# Designing a minibinder for Aerococcus single-stranded DNA-binding protein

The target is the single-stranded DNA-binding protein of Aerococcus.

Target sequence: MNQVQLIGRIVRDVTLQTVGQDQKKIVRNAIAVNNYRHHDKNANFIPIIAWNQRAQLMADYLQKGDEVGIVGHLHSYHYENQQGQTVHALEVVISELTFLRKKQNQSLTFDDLVGNPDEKIAQ

Starting binder sequence: HSLSLSEEEEEEEEEELEEQYKQFLKQMLQQNQELIQQLEQQLAQQQGGQGEYAQERARALYEVLQNDKQQVQQDLEEVEARQARREARRAHS

The structures here are computed, so every effect on binding is a prediction rather than a measurement.

## Design 1: E34Y

Within the binder, the E34Y mutation decreases predicted affinity for the target. Binder Glu34, on helix 1, rests against target Tyr79 and Asn81. The variant cannot be placed reliably on the target, so we can only infer that the added bulk or lost charge is unwelcome. The starting sequence remains our working design.

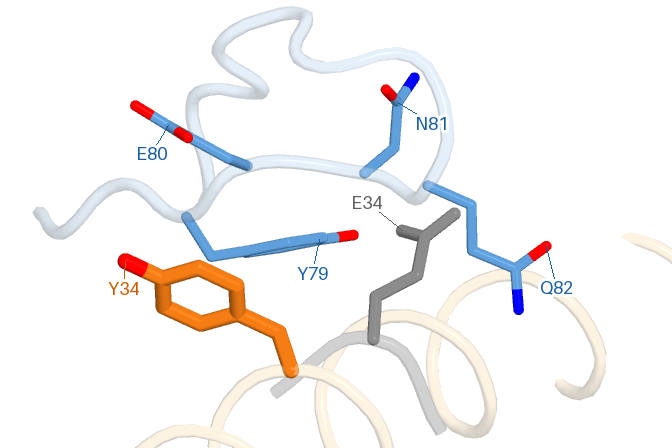
E34Y near target Tyr79 and Asn81, with the old side chain gray, the new one orange and target residues blue. Here and below, any dashes link polar atoms that lie close in one sampled model; a bond that most other predictions lack is treated as absent in the text.

## Design 2: Y21E and A60S

Predicted binding after Y21E and A60S is stronger. On helix 1, binder Tyr21 contacts target Val11 and Phe45 and hydrogen-bonds to the Val11 backbone. Glu21 keeps Phe45 and trades Val11 for a salt bridge with target Lys64. On helix 2, Ser60 only grazes target Val19 and Gly20, as alanine does. The charge pair is a plausible cause, though neither mutation is isolated. Both enter the working design.

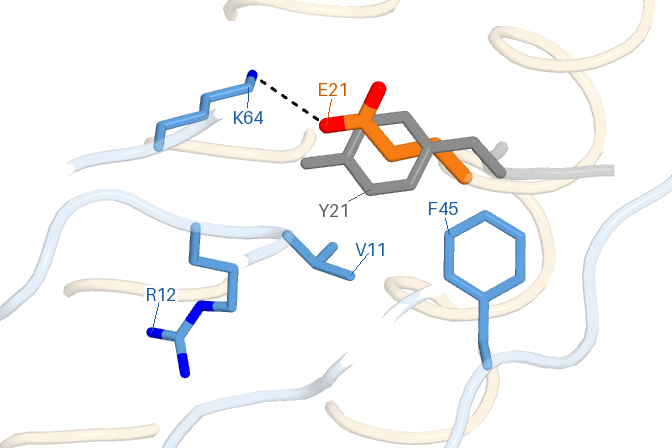
Y21E beside target Val11, Phe45 and Lys64.

## Design 3: E56D and L65Q

Modeled binding strength for the E56D and L65Q variant seems lower than for the working design. Both positions lie on helix 2. Binder Glu56 leans on target Gln21, which the shorter Asp56 hardly reaches, while either residue at 65 only brushes target Arg28. Lost reach may matter, even though binder Leu35 gains contact with target Tyr77. We keep neither mutation.

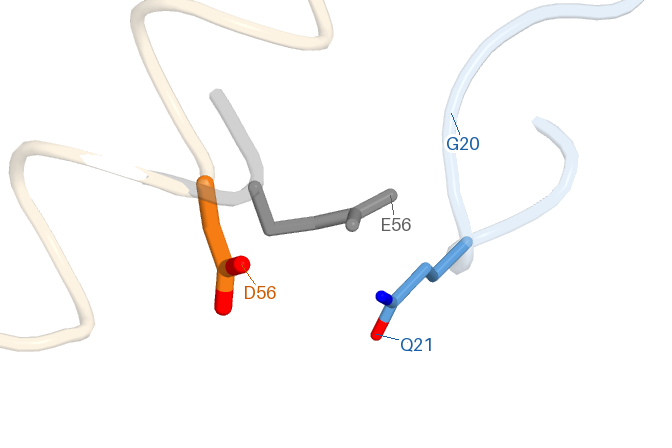
E56D beside target Gly20 and Gln21.

## Design 4: N32P and D68W

If we introduce N32P and D68W, we see much looser predicted binding. Binder Asp68, on helix 2, forms salt bridges with target Arg12 and Arg28, and binder Asn32 grazes that same Arg28. The variant has no trustworthy placement. Tryptophan cannot replace the salt bridges and proline may distort helix 1, so either could be responsible. Both are dropped.

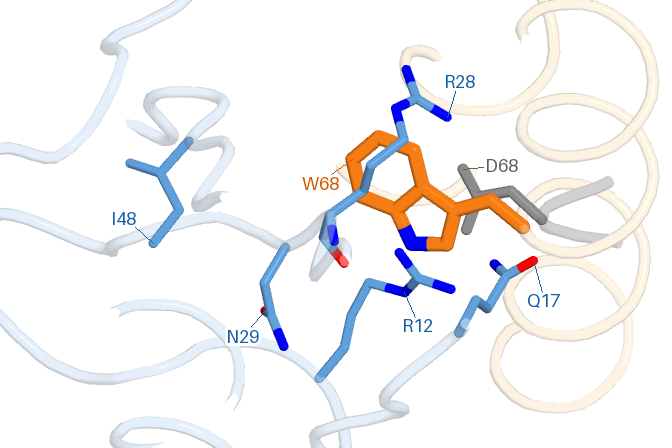
D68W laid onto the earlier design's pose, near target Arg12 and Arg28.

## Design 5: F24Y and E56K

Together, F24Y and E56K decrease the binder's computed affinity. Phe24, on helix 1, sits against target Ala30 and Phe45. Tyr24 keeps both and adds target Val11, but brings a hydroxyl to a nonpolar patch. Binder Lys56 reverses a charge and largely loses target Gln21. Either could be costly, and the working design stays unchanged.

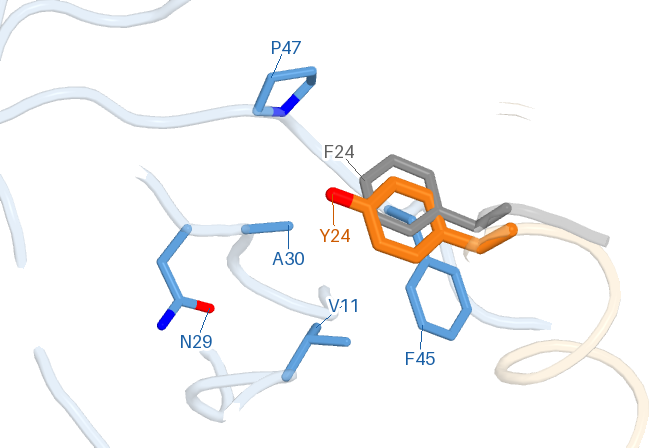
F24Y among target Val11, Ala30 and Phe45.

## Design 6: Q20N

Binding after Q20N is predicted to be far weaker. Binder Gln20, on helix 1, lies against target Asn42 and Phe45 and hydrogen-bonds to the Ala43 backbone. Asparagine offers the same amide on a chain one carbon shorter, which suggests that reach is critical, although the variant's position on the target is uncertain. We retain Gln20.

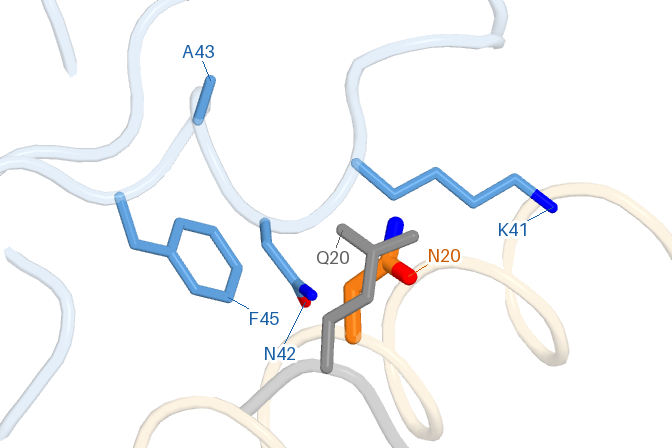
Q20N near target Asn42, Ala43 and Phe45.

## Design 7: E13A and D75E

With E13A and D75E, predicted binding strength seems higher than for the working design. On helix 1, Ala13 keeps little of glutamate's contact with target Lys41. On helix 2, Glu75 preserves aspartate's salt bridge to target Arg12, now also lies along that arginine, and hydrogen-bonds to the backbone of target Asp13 despite their like charges. Binder Gln71 gains hydrogen bonds to that backbone and to target Thr15. The longer acid may support this network, but we cannot divide the credit. Both mutations carry forward.

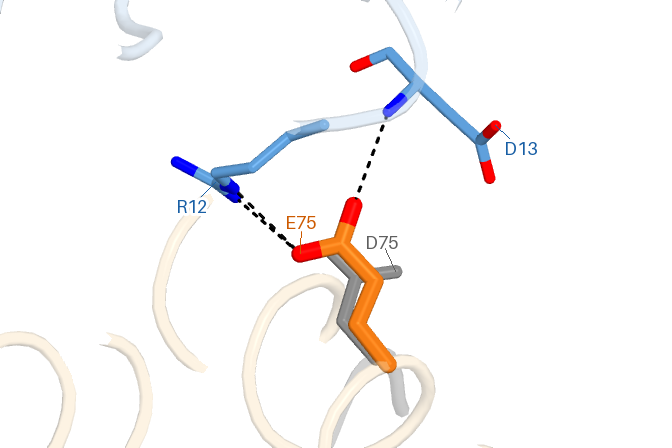
D75E beside target Arg12 and Asp13.

## Design 8: E56I and L65M

If we introduce E56I and L65M, modeled binding loosens. Binder Glu56 here contacts target Gln21 and hydrogen-bonds to its backbone. The isoleucine side chain cannot make that bond and scarcely meets Gln21. Binder Met65 engages target Arg28 more fully than leucine does, apparently without compensating. Neither mutation is kept.

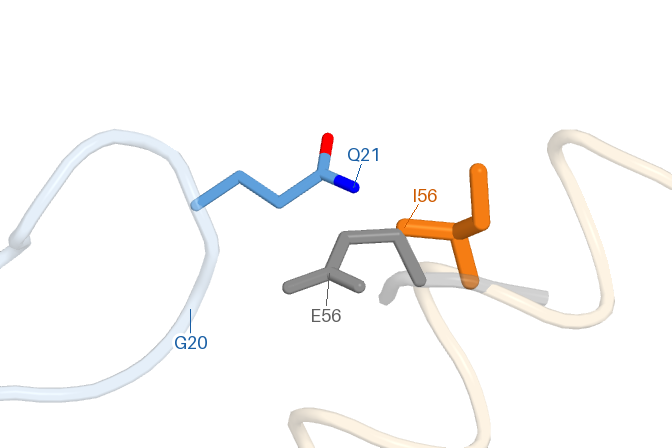
E56I next to target Gly20 and Gln21.

## Design 9: S60V and E75K

Within the binder, S60V and E75K sharply decrease predicted affinity. Val60 contacts target Val19, as Ser60 now does. Lys75, however, loses glutamate's links to target Arg12 and Asp13 and puts positive charge near target Lys64. Binder Glu21 also loses its salt bridge, and Gln71 its backbone hydrogen bond. Charge reversal beside basic residues probably outweighs the contacts gained elsewhere on helix 2. We discard the pair.

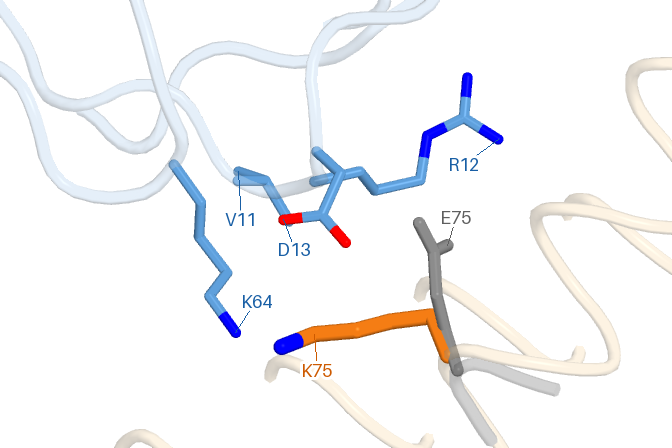
E75K near target Arg12, Asp13 and Lys64.

## Design 10: E34D

Computed binding after E34D is stronger. Binder Asp34 meets target Tyr79 and Asn81 just as glutamate does, so the contacts do not explain the gain. Taken with E34Y, the result suggests that a compact acid suits this spot. Asp34 joins the working design.

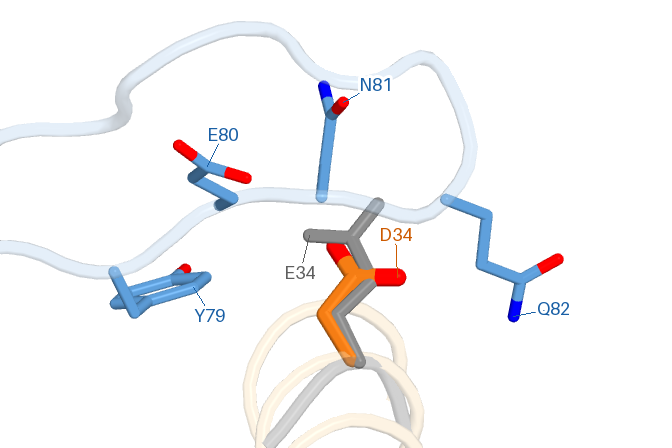
E34D beside target Tyr79 and Asn81.

## Design 11: N32D and R57E

Predicted binding strength for the N32D and R57E variant seems about level with the working design. Binder Asn32 now hydrogen-bonds to target Arg28, and Asp32 turns that into a salt bridge. On helix 2, Glu57 reaches target Gly20, whereas Arg57 has no consistent partner. Binder Val64 loses target Ile26, perhaps offsetting these additions. We adopt neither mutation.

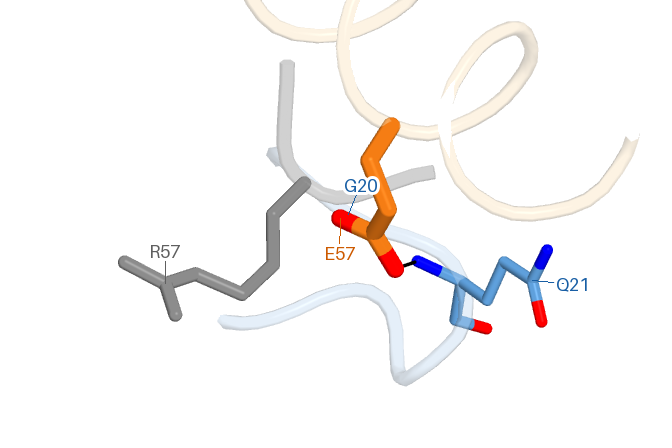
R57E near target Gly20 and Gln21.

## Design 12: Q31I and E75D

If we introduce Q31I and E75D, we see looser computed binding. On helix 1, Ile31 keeps glutamine's contact with target Tyr79 but forfeits its hydrogen bond to target Tyr77. Binder Asp75 retains only the salt bridge to target Arg12, and binder Gln71 loses its bond to the target Asp13 backbone. Both mutations plausibly thin the polar network, and both are set aside.

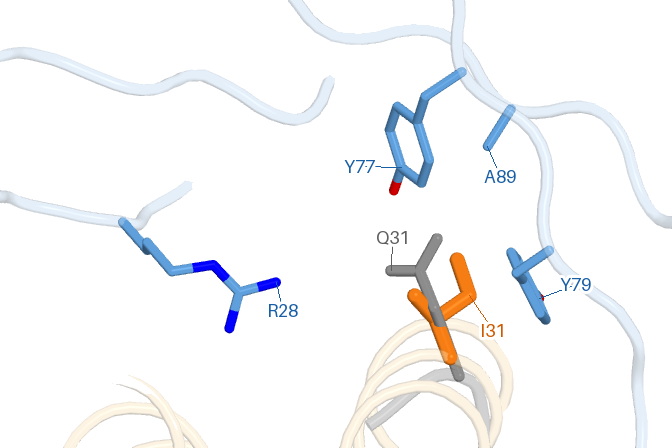
Q31I beside target Tyr77 and Tyr79.

## Design 13: R57E

On its own, R57E does not appreciably alter the binder's predicted affinity. Unlike arginine, Glu57 contacts target Gly20 and hydrogen-bonds to the Gln21 backbone. Meanwhile binder Val64 and Asn67 lose close contact with target Ile26 and Gln17, respectively. This looks like an even exchange along helix 2, and Arg57 stays.

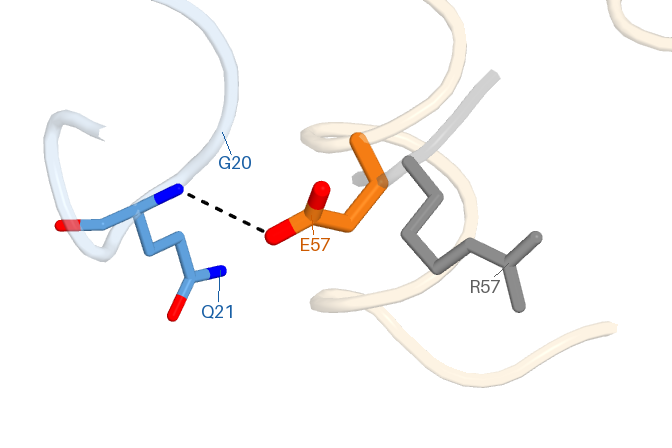
R57E with target Gly20 and Gln21.

## Design 14: Q20M and E21D

Modeled binding after Q20M and E21D is weaker. Binder Met20 covers target Asn42, Ala43 and Phe45 but lacks glutamine's hydrogen bond to the backbone. Binder Asp21 leaves target Phe45 and Lys64 to pair with target Arg9. The new contacts seem to be poorer substitutes, so the working design stands.

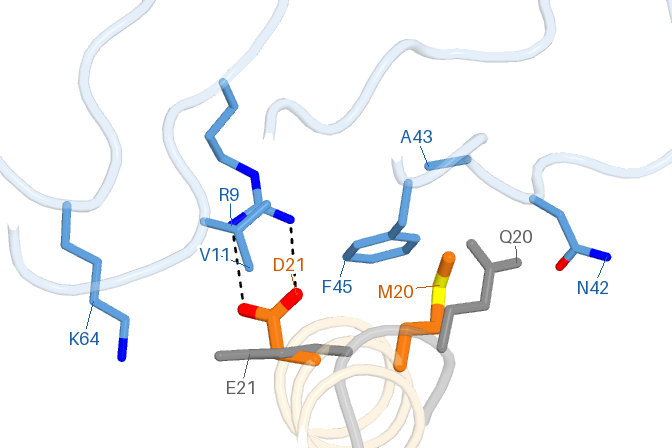
Q20M and E21D among target Arg9, Ala43, Phe45 and Lys64.

## Design 15: L25F and S60T

For the L25F and S60T variant, expected binding strength is lower than for the working design. On helix 1, Phe25 keeps leucine's contact with target Arg12 and adds target Val11. Binder Thr60 meets target Val19, like serine. The contacts leave the decline unexplained, though ring bulk or threonine's lower helix preference could contribute. Neither carries forward.

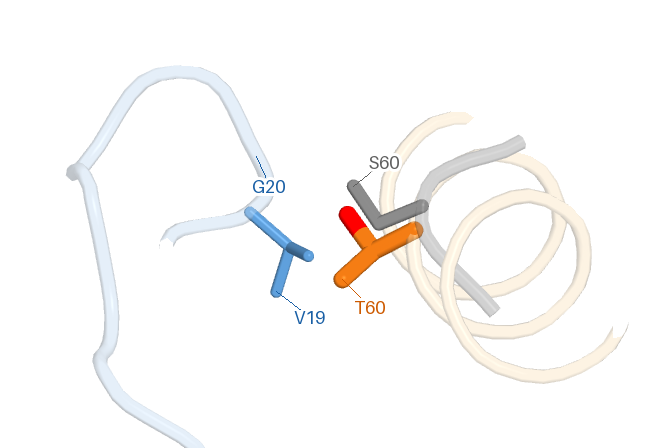
S60T beside target Val19 and Gly20.

## Design 16: D34Q and E56D

If we introduce D34Q and E56D, the prediction is looser binding. Binder Gln34 still meets target Tyr79 and Asn81, but binder Gln37 loses its hydrogen bond to target Gln82. Binder Asp56 keeps contact with target Gln21 while sitting near target Asp22. Repulsion there, or loss of the compact acid at 34, could explain the result. We keep neither.

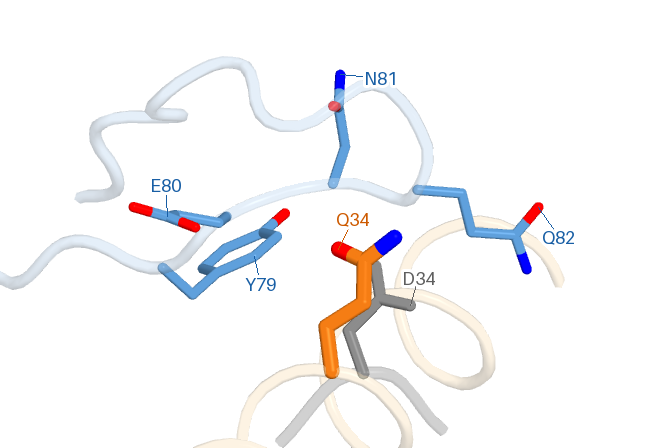
D34Q near target Tyr79, Asn81 and Gln82.

## The final design: E13A, Y21E, E34D, A60S and D75E

Design 10 is the best overall, with predicted binding far stronger than that of the starting binder.

Final sequence: HSLSLSEEEEEEAEEELEEQEKQFLKQMLQQNQDLIQQLEQQLAQQQGGQGEYAQERARSLYEVLQNDKQQVQQELEEVEARQARREARRAHS

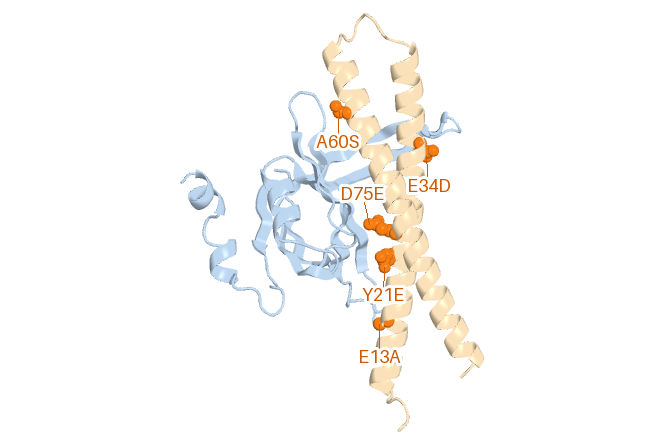
The final complex, with the target pale blue, the binder pale orange and side chains that differ from the start as orange spheres.

## What this target wants from a binder

The predictions favor acids facing the target's basic residues: binder Glu21 at Lys64, Asp68 at Arg12 and Arg28, and Glu75 at Arg12. Glutamate appears preferable to aspartate at 21 and 75, although the evidence comes from paired mutations.

On helix 1, they favor Gln20 bonding to the target Ala43 backbone, nonpolar Phe24 against target Ala30 and Phe45, Gln31 bonding to target Tyr77, and compact Asp34 beside target Tyr79 and Asn81. On helix 2, the favored designs have Glu56 at target Gln21 and small Ser60 at target Val19.

The predictions argue against shortening binder Gln20 or placing tyrosine at 34. The pairs that put tryptophan at 68 with proline at 32, or lysine at 75 with valine at 60, also fare very poorly. Extra contacts at 32 and 57 bring no clear predicted gain, so each new contact has to be weighed against what the rest of the interface gives up.